The surface that this antibody Fv covers on its target, a cupin domain-containing protein, is made of β-strands and adjoining loops, with nonpolar side chains interspersed among charged ones.

The target sequence: MALPRAASGRAVTLDPPDGPLAAQTAALVKADHFEAIHLVVPEGREIAEHAVEGPITLFCLEGEARIGLPDGPVTLVAGQWLYLGGGVPHSVYGARASRLLLTIVLLAVPDT

The starting antibody: VH: EVQLVESGGDLVKPGGSLKLSCAASGFIFSNRIISWVRQTPDKRLEWVATILTDASFTYYPDTVKGRFTISRDNAKNTLYLQMSSLKSEDTAMYYCTRMVLTGIFDDILKMYWGQGTSVTVSS VL: NIMMTQSPSSLAVSAGEKVTMNCKSSQSLYSDYRPLDALAWYQQKPGQSPKLLIYWASDRASGVPDRFTGSGSGTDFTLTISSVQTEDLAVYYCHQLKYGLVWTFGGGTKLEIK

The predicted pose of the binder on its target:
Amino acid sequence: MALPRAASGRAVTLDPPDGPLAAQTAALVKADHFEAIHLVVPEGREIAEHAVEGPITLFCLEGEARIGLPDGPVTLVAGQWLYLGGGVPHSVYGARASRLLLTIVLLAVPDT
Amino acid sequence: EVQLVESGGDLVKPGGSLKLSCAASGFIFSNRIISWVRQTPDKRLEWVATILTDASFTYYPDTVKGRFTISRDNAKNTLYLQMSSLKSEDTAMYYCTRMVLTGIFDDILKMYWGQGTSVTVSS
Amino acid sequence: NIMMTQSPSSLAVSAGEKVTMNCKSSQSLYSDYRPLDALAWYQQKPGQSPKLLIYWASDRASGVPDRFTGSGSGTDFTLTISSVQTEDLAVYYCHQLKYGLVWTFGGGTKLEIK
């Protein structure tokens, strides 16, 4: 069961009610200037290399993830936090089944 | 408004060189990923190059790798494509493009294309 | 590399008819980062630059009429025009978004209106 979208001023529990194997990647909130995602990476699964324009943060809630970066991989285990500047290419590999809080800064650009 | 204006296309002999420019306006150029895509005379679209916000990260298909160099001058809001060792197969309309995602979930994807600049490689 | 194959290469129909065109990828376009199929469709009218029509396999871009419907998943995708209008004369391209740093387009489907 996917986690509910966050409402302003209301707490969201990131622990899924049926345990970590029932968790799926889901958006927690998309606001004008940021998006927050509960990112689920199963063991042995890889999110292929990509880049986003804005800075991101990754906070490992549970498990062990390897973040592929230009200067070599970085491992995140529960309680570890990582920041990436805008436009830094990266991949995400589940060394163990992992849950991360991903926050993306959205660059405000008028499309007018 | 977002505008992308390509220039520098010309008739060039095989083996020659040419530098294309794309003048950008209507958005903050320095923090955006920008690409070149070409359209051959038979109307096929081919991706040519991408440059990230950090200009040291560039990507090319094998067909142009080693011959083409994408670069940017953020002070001038200008994207470049330096082409060398040109072949008849490089004959195409060259477009400057920008793909915009407004987030990850529930995203609205927008694509911006310039008008294109024509390159002809012929004896 | 992901190869993208479109069919048919061209077709001609009368205004008001339903049109279906296909795009097949050599690999699944399902993205774990975005648990969606990473496929876009473009429309290029004569003398114009390509315009985004559909993204994430089925989401219409801003201003795209309801007659355009994207469907499919995995490796097989379809663009349907439920009642073709004369202004729909164009070449239609699919484009994989799964590897966003490497772009691959289909060969195009040319739609003519009789």

Numbering is sequential along each chain. All structures are predicted, and all verdicts on binding are computed from them rather than measured.

Should heavy-chain Phe57→Tyr + Asp107→Gly + light-chain Asp32→Lys be made in the starting design, recognition is predicted to deteriorate sharply. The two aspartates originally form salt bridges with target Lys30 and Arg45, respectively. No reliable complex emerges, perhaps because both bridges go and a lysine now faces an arginine.

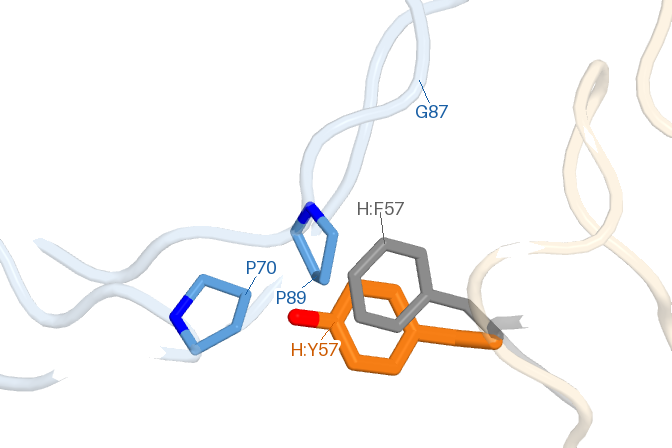
Heavy-chain Phe57→Tyr is overlaid on the earlier pose, with the old side chain gray, the new one orange and target Pro70, Gly87 and Pro89 blue. In every panel, a dashed line is a polar contact in that particular model; the text goes by what most predictions agree on, which may be fewer bonds.

The complex bearing heavy-chain Tyr59→Trp + light-chain Tyr33→Gly + Leu101→Ile is likely far looser than the starting one. Light-chain Tyr33 ordinarily rests against target Ile47, His50 and Leu102. Glycine would leave this patch uncovered, a plausible reason why the candidate cannot be placed with confidence.

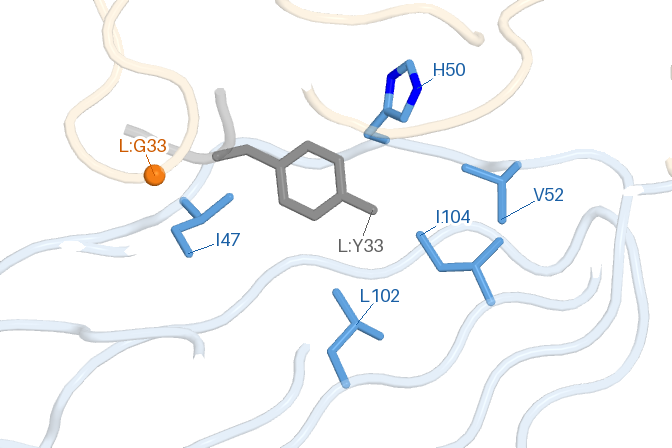
Light-chain Tyr33→Gly is shown beside target Ile47, His50 and Leu102.

The heavy-chain Phe27→Tyr + Ile104→Val variant is predicted to be a much weaker binder. Heavy-chain Phe27 has no stable contact, whereas Ile104 of the same chain fits against target Glu35, Ile37 and Ile104. Shortening it may loosen that fit, though the new binding geometry is uncertain.

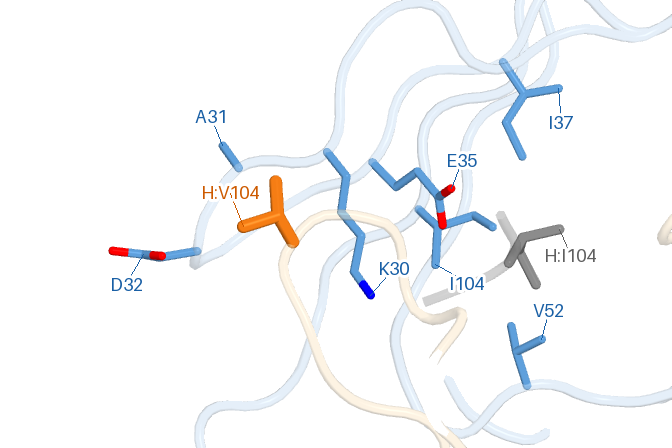
Heavy-chain Ile104→Val is overlaid on the earlier pose near target Glu35, Ile37 and Ile104.

Bearing heavy-chain Phe57→Val + Gly103→Gln, the antibody is expected to bind far less strongly, and it finds no convincing orientation. Valine removes a ring lying on target Pro70 and Pro89, while glutamine may crowd the space where glycine skims target Lys30, Glu35 and Leu106.

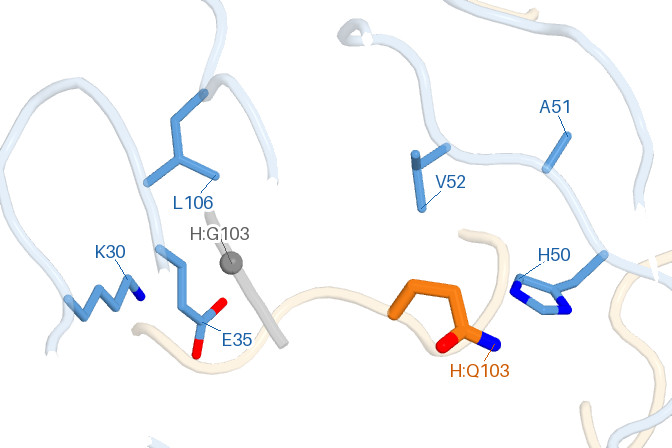
Heavy-chain Gly103→Gln is overlaid on the earlier pose near target Lys30, Glu35 and Leu106.

Introduced together, heavy-chain Arg32→Gly + Thr102→Ser + Gly103→Asp give a severely compromised predicted affinity. The arginine's salt bridge to target Glu53 is forfeited, and the new aspartate could repel target Glu35. Without a dependable structure, neither explanation can be preferred.

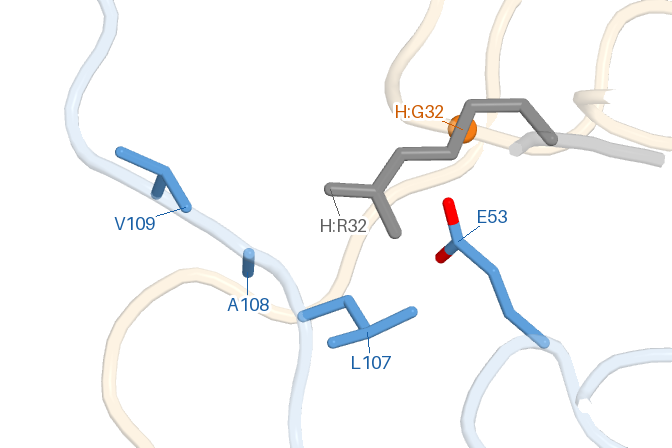
Heavy-chain Arg32→Gly appears with target Glu53 and Leu107.

Computed affinity following heavy-chain Ile33→Lys + light-chain Asp32→Asn + Tyr33→Ala turns out much lower, with no settled binding mode. Three changes could contribute: a charge replaces the isoleucine on target Ala51 and Glu53, the bridge to target Arg45 loses its acid, and the ring over target Ile47 disappears.

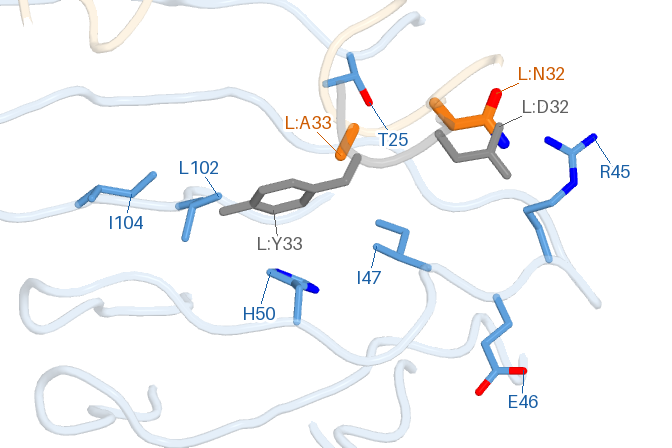
Light-chain Asp32→Asn + Tyr33→Ala are overlaid on the earlier pose near target Arg45, Ile47 and His50.

Should heavy-chain Phe27→Leu + Phe105→Leu be made, modelled recognition continues essentially unaltered. Phe105 lies on target Ala26 and Ala27; its leucine replacement meets target Ala27, Lys30, Glu35 and Ile37 and keeps the backbone hydrogen bond to Glu35. The antibody shifts and loses its salt bridge to target Glu53, so gains and losses may cancel. The candidate is not retained.

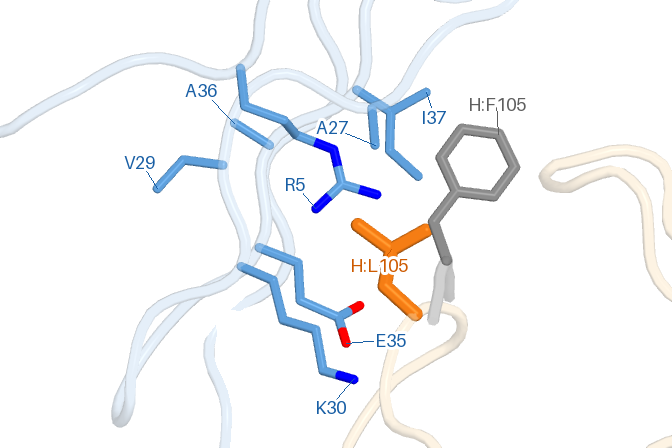
Heavy-chain Phe105→Leu appears with target Ala27, Lys30, Glu35 and Ile37.

The complex bearing heavy-chain Phe105→Met + Tyr112→His is likely about as tight as the starting one. Neither new residue holds a contact, but the antibody moves and light-chain Arg34 pairs with target Glu35, possibly offsetting the backbone bonds lost there. The starting design remains the current lead.

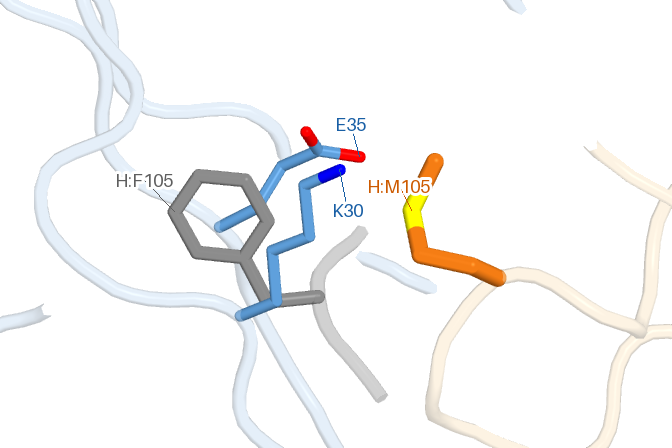
Heavy-chain Phe105→Met is shown near target Lys30 and Glu35, with the old binder overlaid on the new pose.

The heavy-chain Lys110→Arg + light-chain Pro35→Gln variant is a stronger predicted binder and becomes the current lead. Arginine reaches target Thr112 where lysine had no steady partner, and glutamine hydrogen-bonds to the backbone of target Thr25, which proline only grazed. Either could help. Meanwhile, heavy-chain Asp107 gives up both an attraction to target Lys30 and a repulsion from target Glu35.

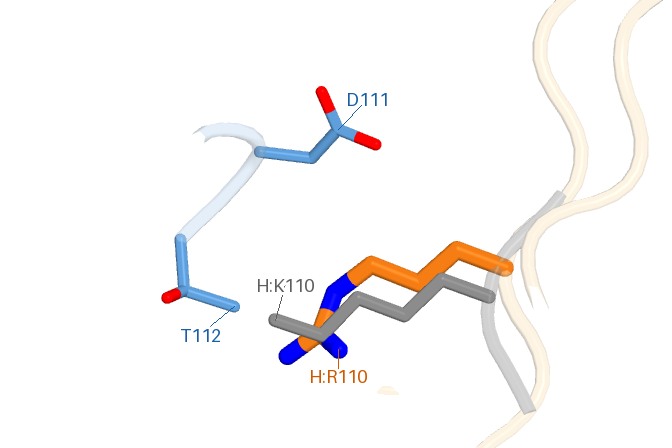
Heavy-chain Lys110→Arg appears with target Asp111 and Thr112.

Bearing heavy-chain Arg98→His + Met99→Lys + light-chain Tyr33→Asn, the antibody is expected to bind far less strongly than the current lead. The two heavy-chain positions have little direct contact, but the tyrosine covers target Leu39, Ile47, His50 and Leu102. Small, polar asparagine probably suits that largely nonpolar patch poorly, although no trustworthy structure confirms this.

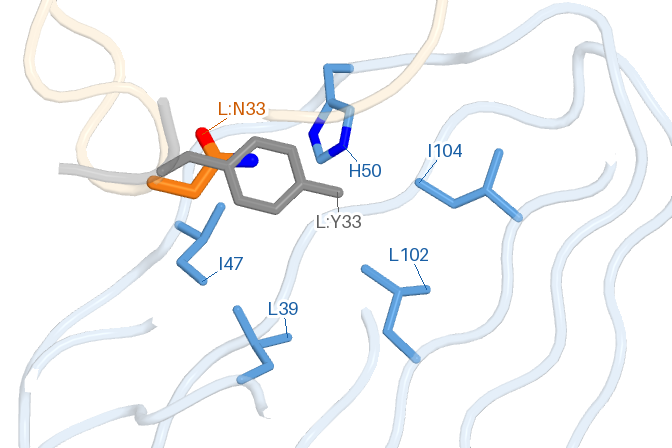
Light-chain Tyr33→Asn is shown beside target Leu39, Ile47, His50 and Leu102.

Introduced into the current lead, heavy-chain Thr102→Ala + Ile104→Val give a greatly reduced predicted affinity. The antibody shifts, and these residues lose their hydrogen bonds to target Lys30 and Glu35 along with packing against target Ile37 and Ile104. Even backbone bonds vanish, suggesting that the side chains help position this CDR-H3 loop.

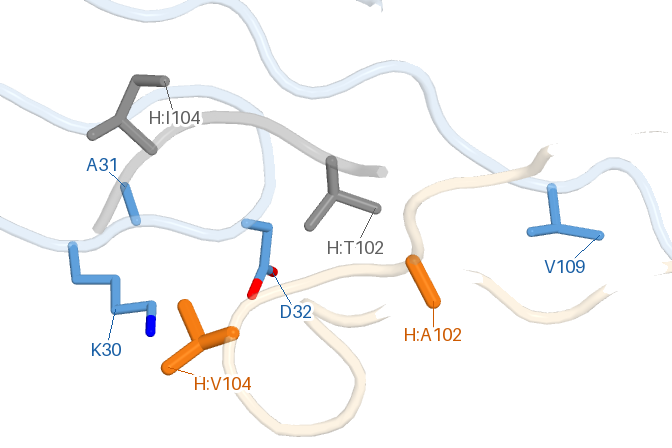
Heavy-chain Thr102→Ala + Ile104→Val are shown near target Lys30 and Asp32, with the old binder overlaid on the new pose.

Computed affinity following heavy-chain Ile33→Phe + Thr53→Asn + Phe57→Tyr turns out higher, and all three are carried forward. Phenylalanine keeps target Ala51 and Glu53 and adds Val52 and Gly87; tyrosine keeps target Pro70 and Pro89 and adds Gly87 and Val88. Broader aromatic coverage of these loops seems to outweigh the threonine's lost contacts. Phe57→Tyr also occurs in the first candidate, whose setback thus more likely stems from the other replacements.

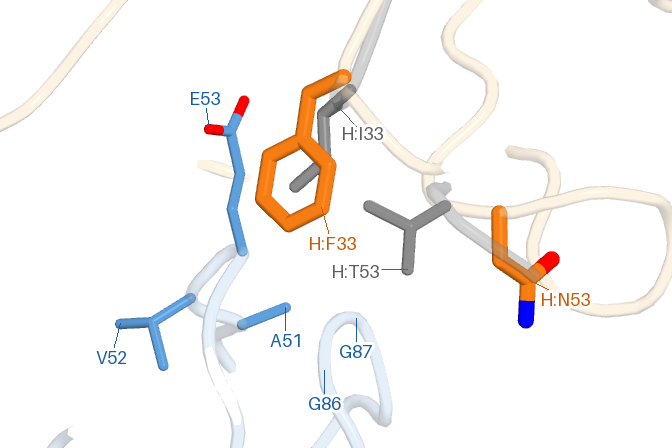
Heavy-chain Ile33→Phe + Thr53→Asn appear with target Ala51, Val52, Glu53 and Gly87.

Should heavy-chain Ser56→Arg + Thr102→Val + light-chain Tyr33→Leu be added, recognition is predicted to improve, making this the current lead. Valine preserves the backbone bond to target Lys30 and gains nonpolar contact with target Leu106. Leucine still covers target Ile47 and His50, while arginine finds no lasting partner. Heavy-chain Asn53 also now bonds to the backbone of target Glu53 and Gly87, so no single replacement can take the credit.

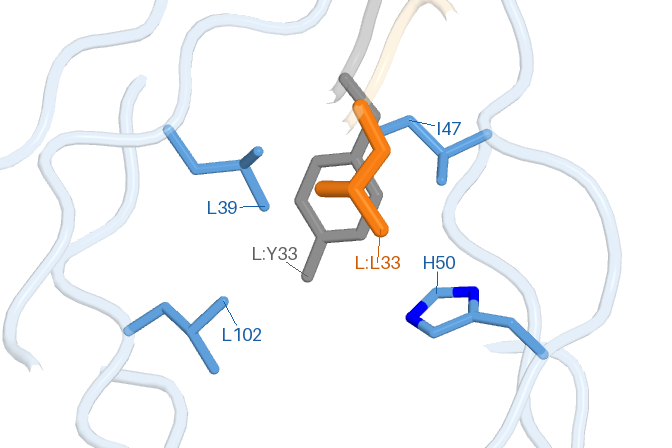
Light-chain Tyr33→Leu is shown beside target Leu39, Ile47, His50 and Leu102.

The complex bearing heavy-chain Phe33→Glu + Tyr59→Phe + Gly103→Asn is likely far looser than with the current lead, and its geometry is unresolved. Glutamate trades a well-packed ring for negative charge beside target Glu53. The other two positions touch the target only lightly, though asparagine may need more room than glycine leaves.

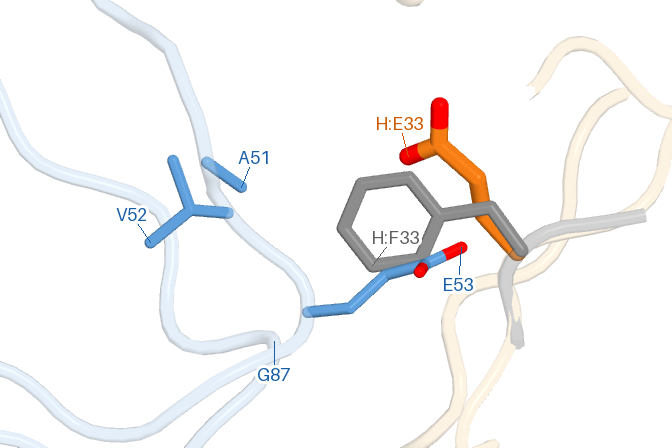
Heavy-chain Phe33→Glu is overlaid on the earlier pose near target Ala51, Val52 and Glu53.

The heavy-chain Arg110→Tyr + Tyr112→Lys + light-chain Asp32→Asn variant is a weaker predicted binder. The heavy-chain positions make little contact before or after. The likeliest cause is that neutral asparagine merely brushes target Arg45, where aspartate forms a salt bridge.

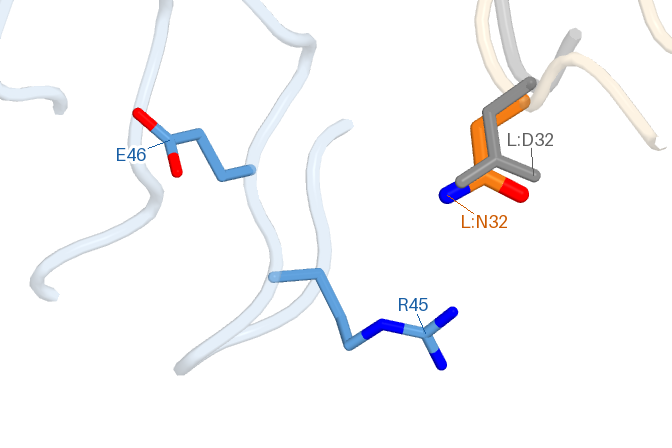
Light-chain Asp32→Asn appears with target Arg45 and Glu46.

Bearing heavy-chain Val102→Tyr + Asp107→Gly, the antibody is expected to bind less strongly. Tyrosine retains valine's contacts, adds packing against target Lys30 and Val109, and bonds to the backbone of target Asp32. Heavy-chain position 107 only grazes target Lys30 either way. These contacts do not explain the decline.

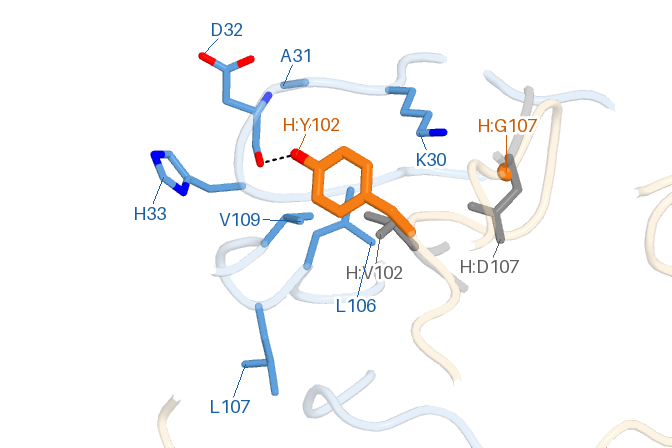
Heavy-chain Val102→Tyr + Asp107→Gly are shown beside target Lys30, Asp32, Leu106 and Val109.

Introduced into the current lead, heavy-chain Arg32→Ile + Phe33→Tyr + Tyr57→Asp give a badly compromised predicted affinity and no well-defined complex. Isoleucine cannot maintain the salt bridge to target Glu53, and aspartate is probably a poor substitute for a ring against target Pro70, Val88 and Pro89. The effect of the added hydroxyl cannot be separated from these.

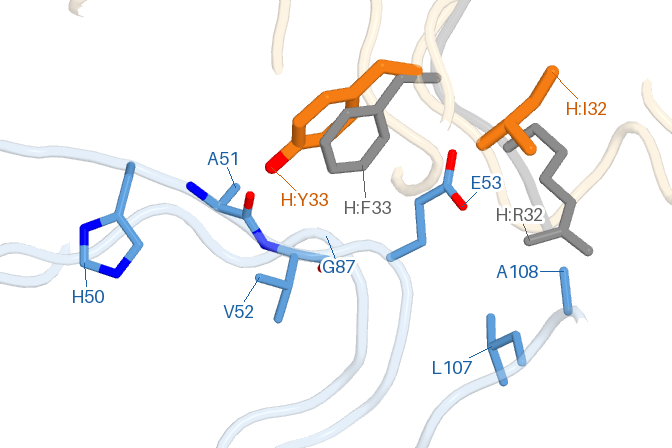
Heavy-chain Arg32→Ile + Phe33→Tyr are overlaid on the earlier pose near target Ala51, Glu53 and Leu107.

The best design, predicted to bind far better than the start, carries heavy-chain Ile33→Phe + Thr53→Asn + Ser56→Arg + Phe57→Tyr + Thr102→Val + Lys110→Arg and light-chain Tyr33→Leu + Pro35→Gln.

Its sequence: VH: EVQLVESGGDLVKPGGSLKLSCAASGFIFSNRFISWVRQTPDKRLEWVATILNDARYTYYPDTVKGRFTISRDNAKNTLYLQMSSLKSEDTAMYYCTRMVLVGIFDDILRMYWGQGTSVTVSS VL: NIMMTQSPSSLAVSAGEKVTMNCKSSQSLYSDLRQLDALAWYQQKPGQSPKLLIYWASDRASGVPDRFTGSGSGTDFTLTISSVQTEDLAVYYCHQLKYGLVWTFGGGTKLEIK

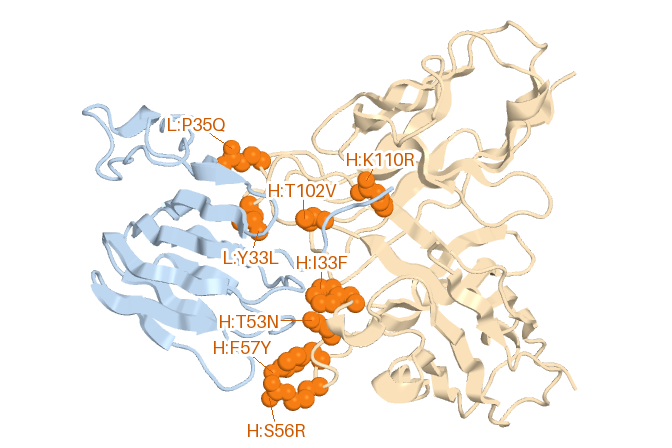
The whole final complex is shown with the target pale blue, the binder pale orange and the side chains that differ from the start as orange spheres.

Against this target, the predictions favor aromatic rings at heavy-chain 33 and 57, covering target Ala51 to Glu53 and the patch around Pro70 and Pro89. In CDR-H3 they favor nonpolar heavy-chain Val102 and Ile104 on either side of Gly103, with backbone bonds to target Lys30 and Glu35; heavy-chain 105 tolerates phenylalanine, leucine or methionine. Light-chain 33 does best with a sizeable hydrophobic group over target Ile47 and His50. Heavy-chain Arg32 and light-chain Asp32 complement the charges of target Glu53 and Arg45, while the amides of heavy-chain Asn53 and light-chain Gln35 engage the target backbone.

Because the replacements come in groups, the cautions remain inferences. The predictions disfavor breaking those two salt bridges, placing charge at the aromatic positions, reducing light-chain 33 to a small or polar residue, shortening heavy-chain Ile104 and enlarging heavy-chain Gly103.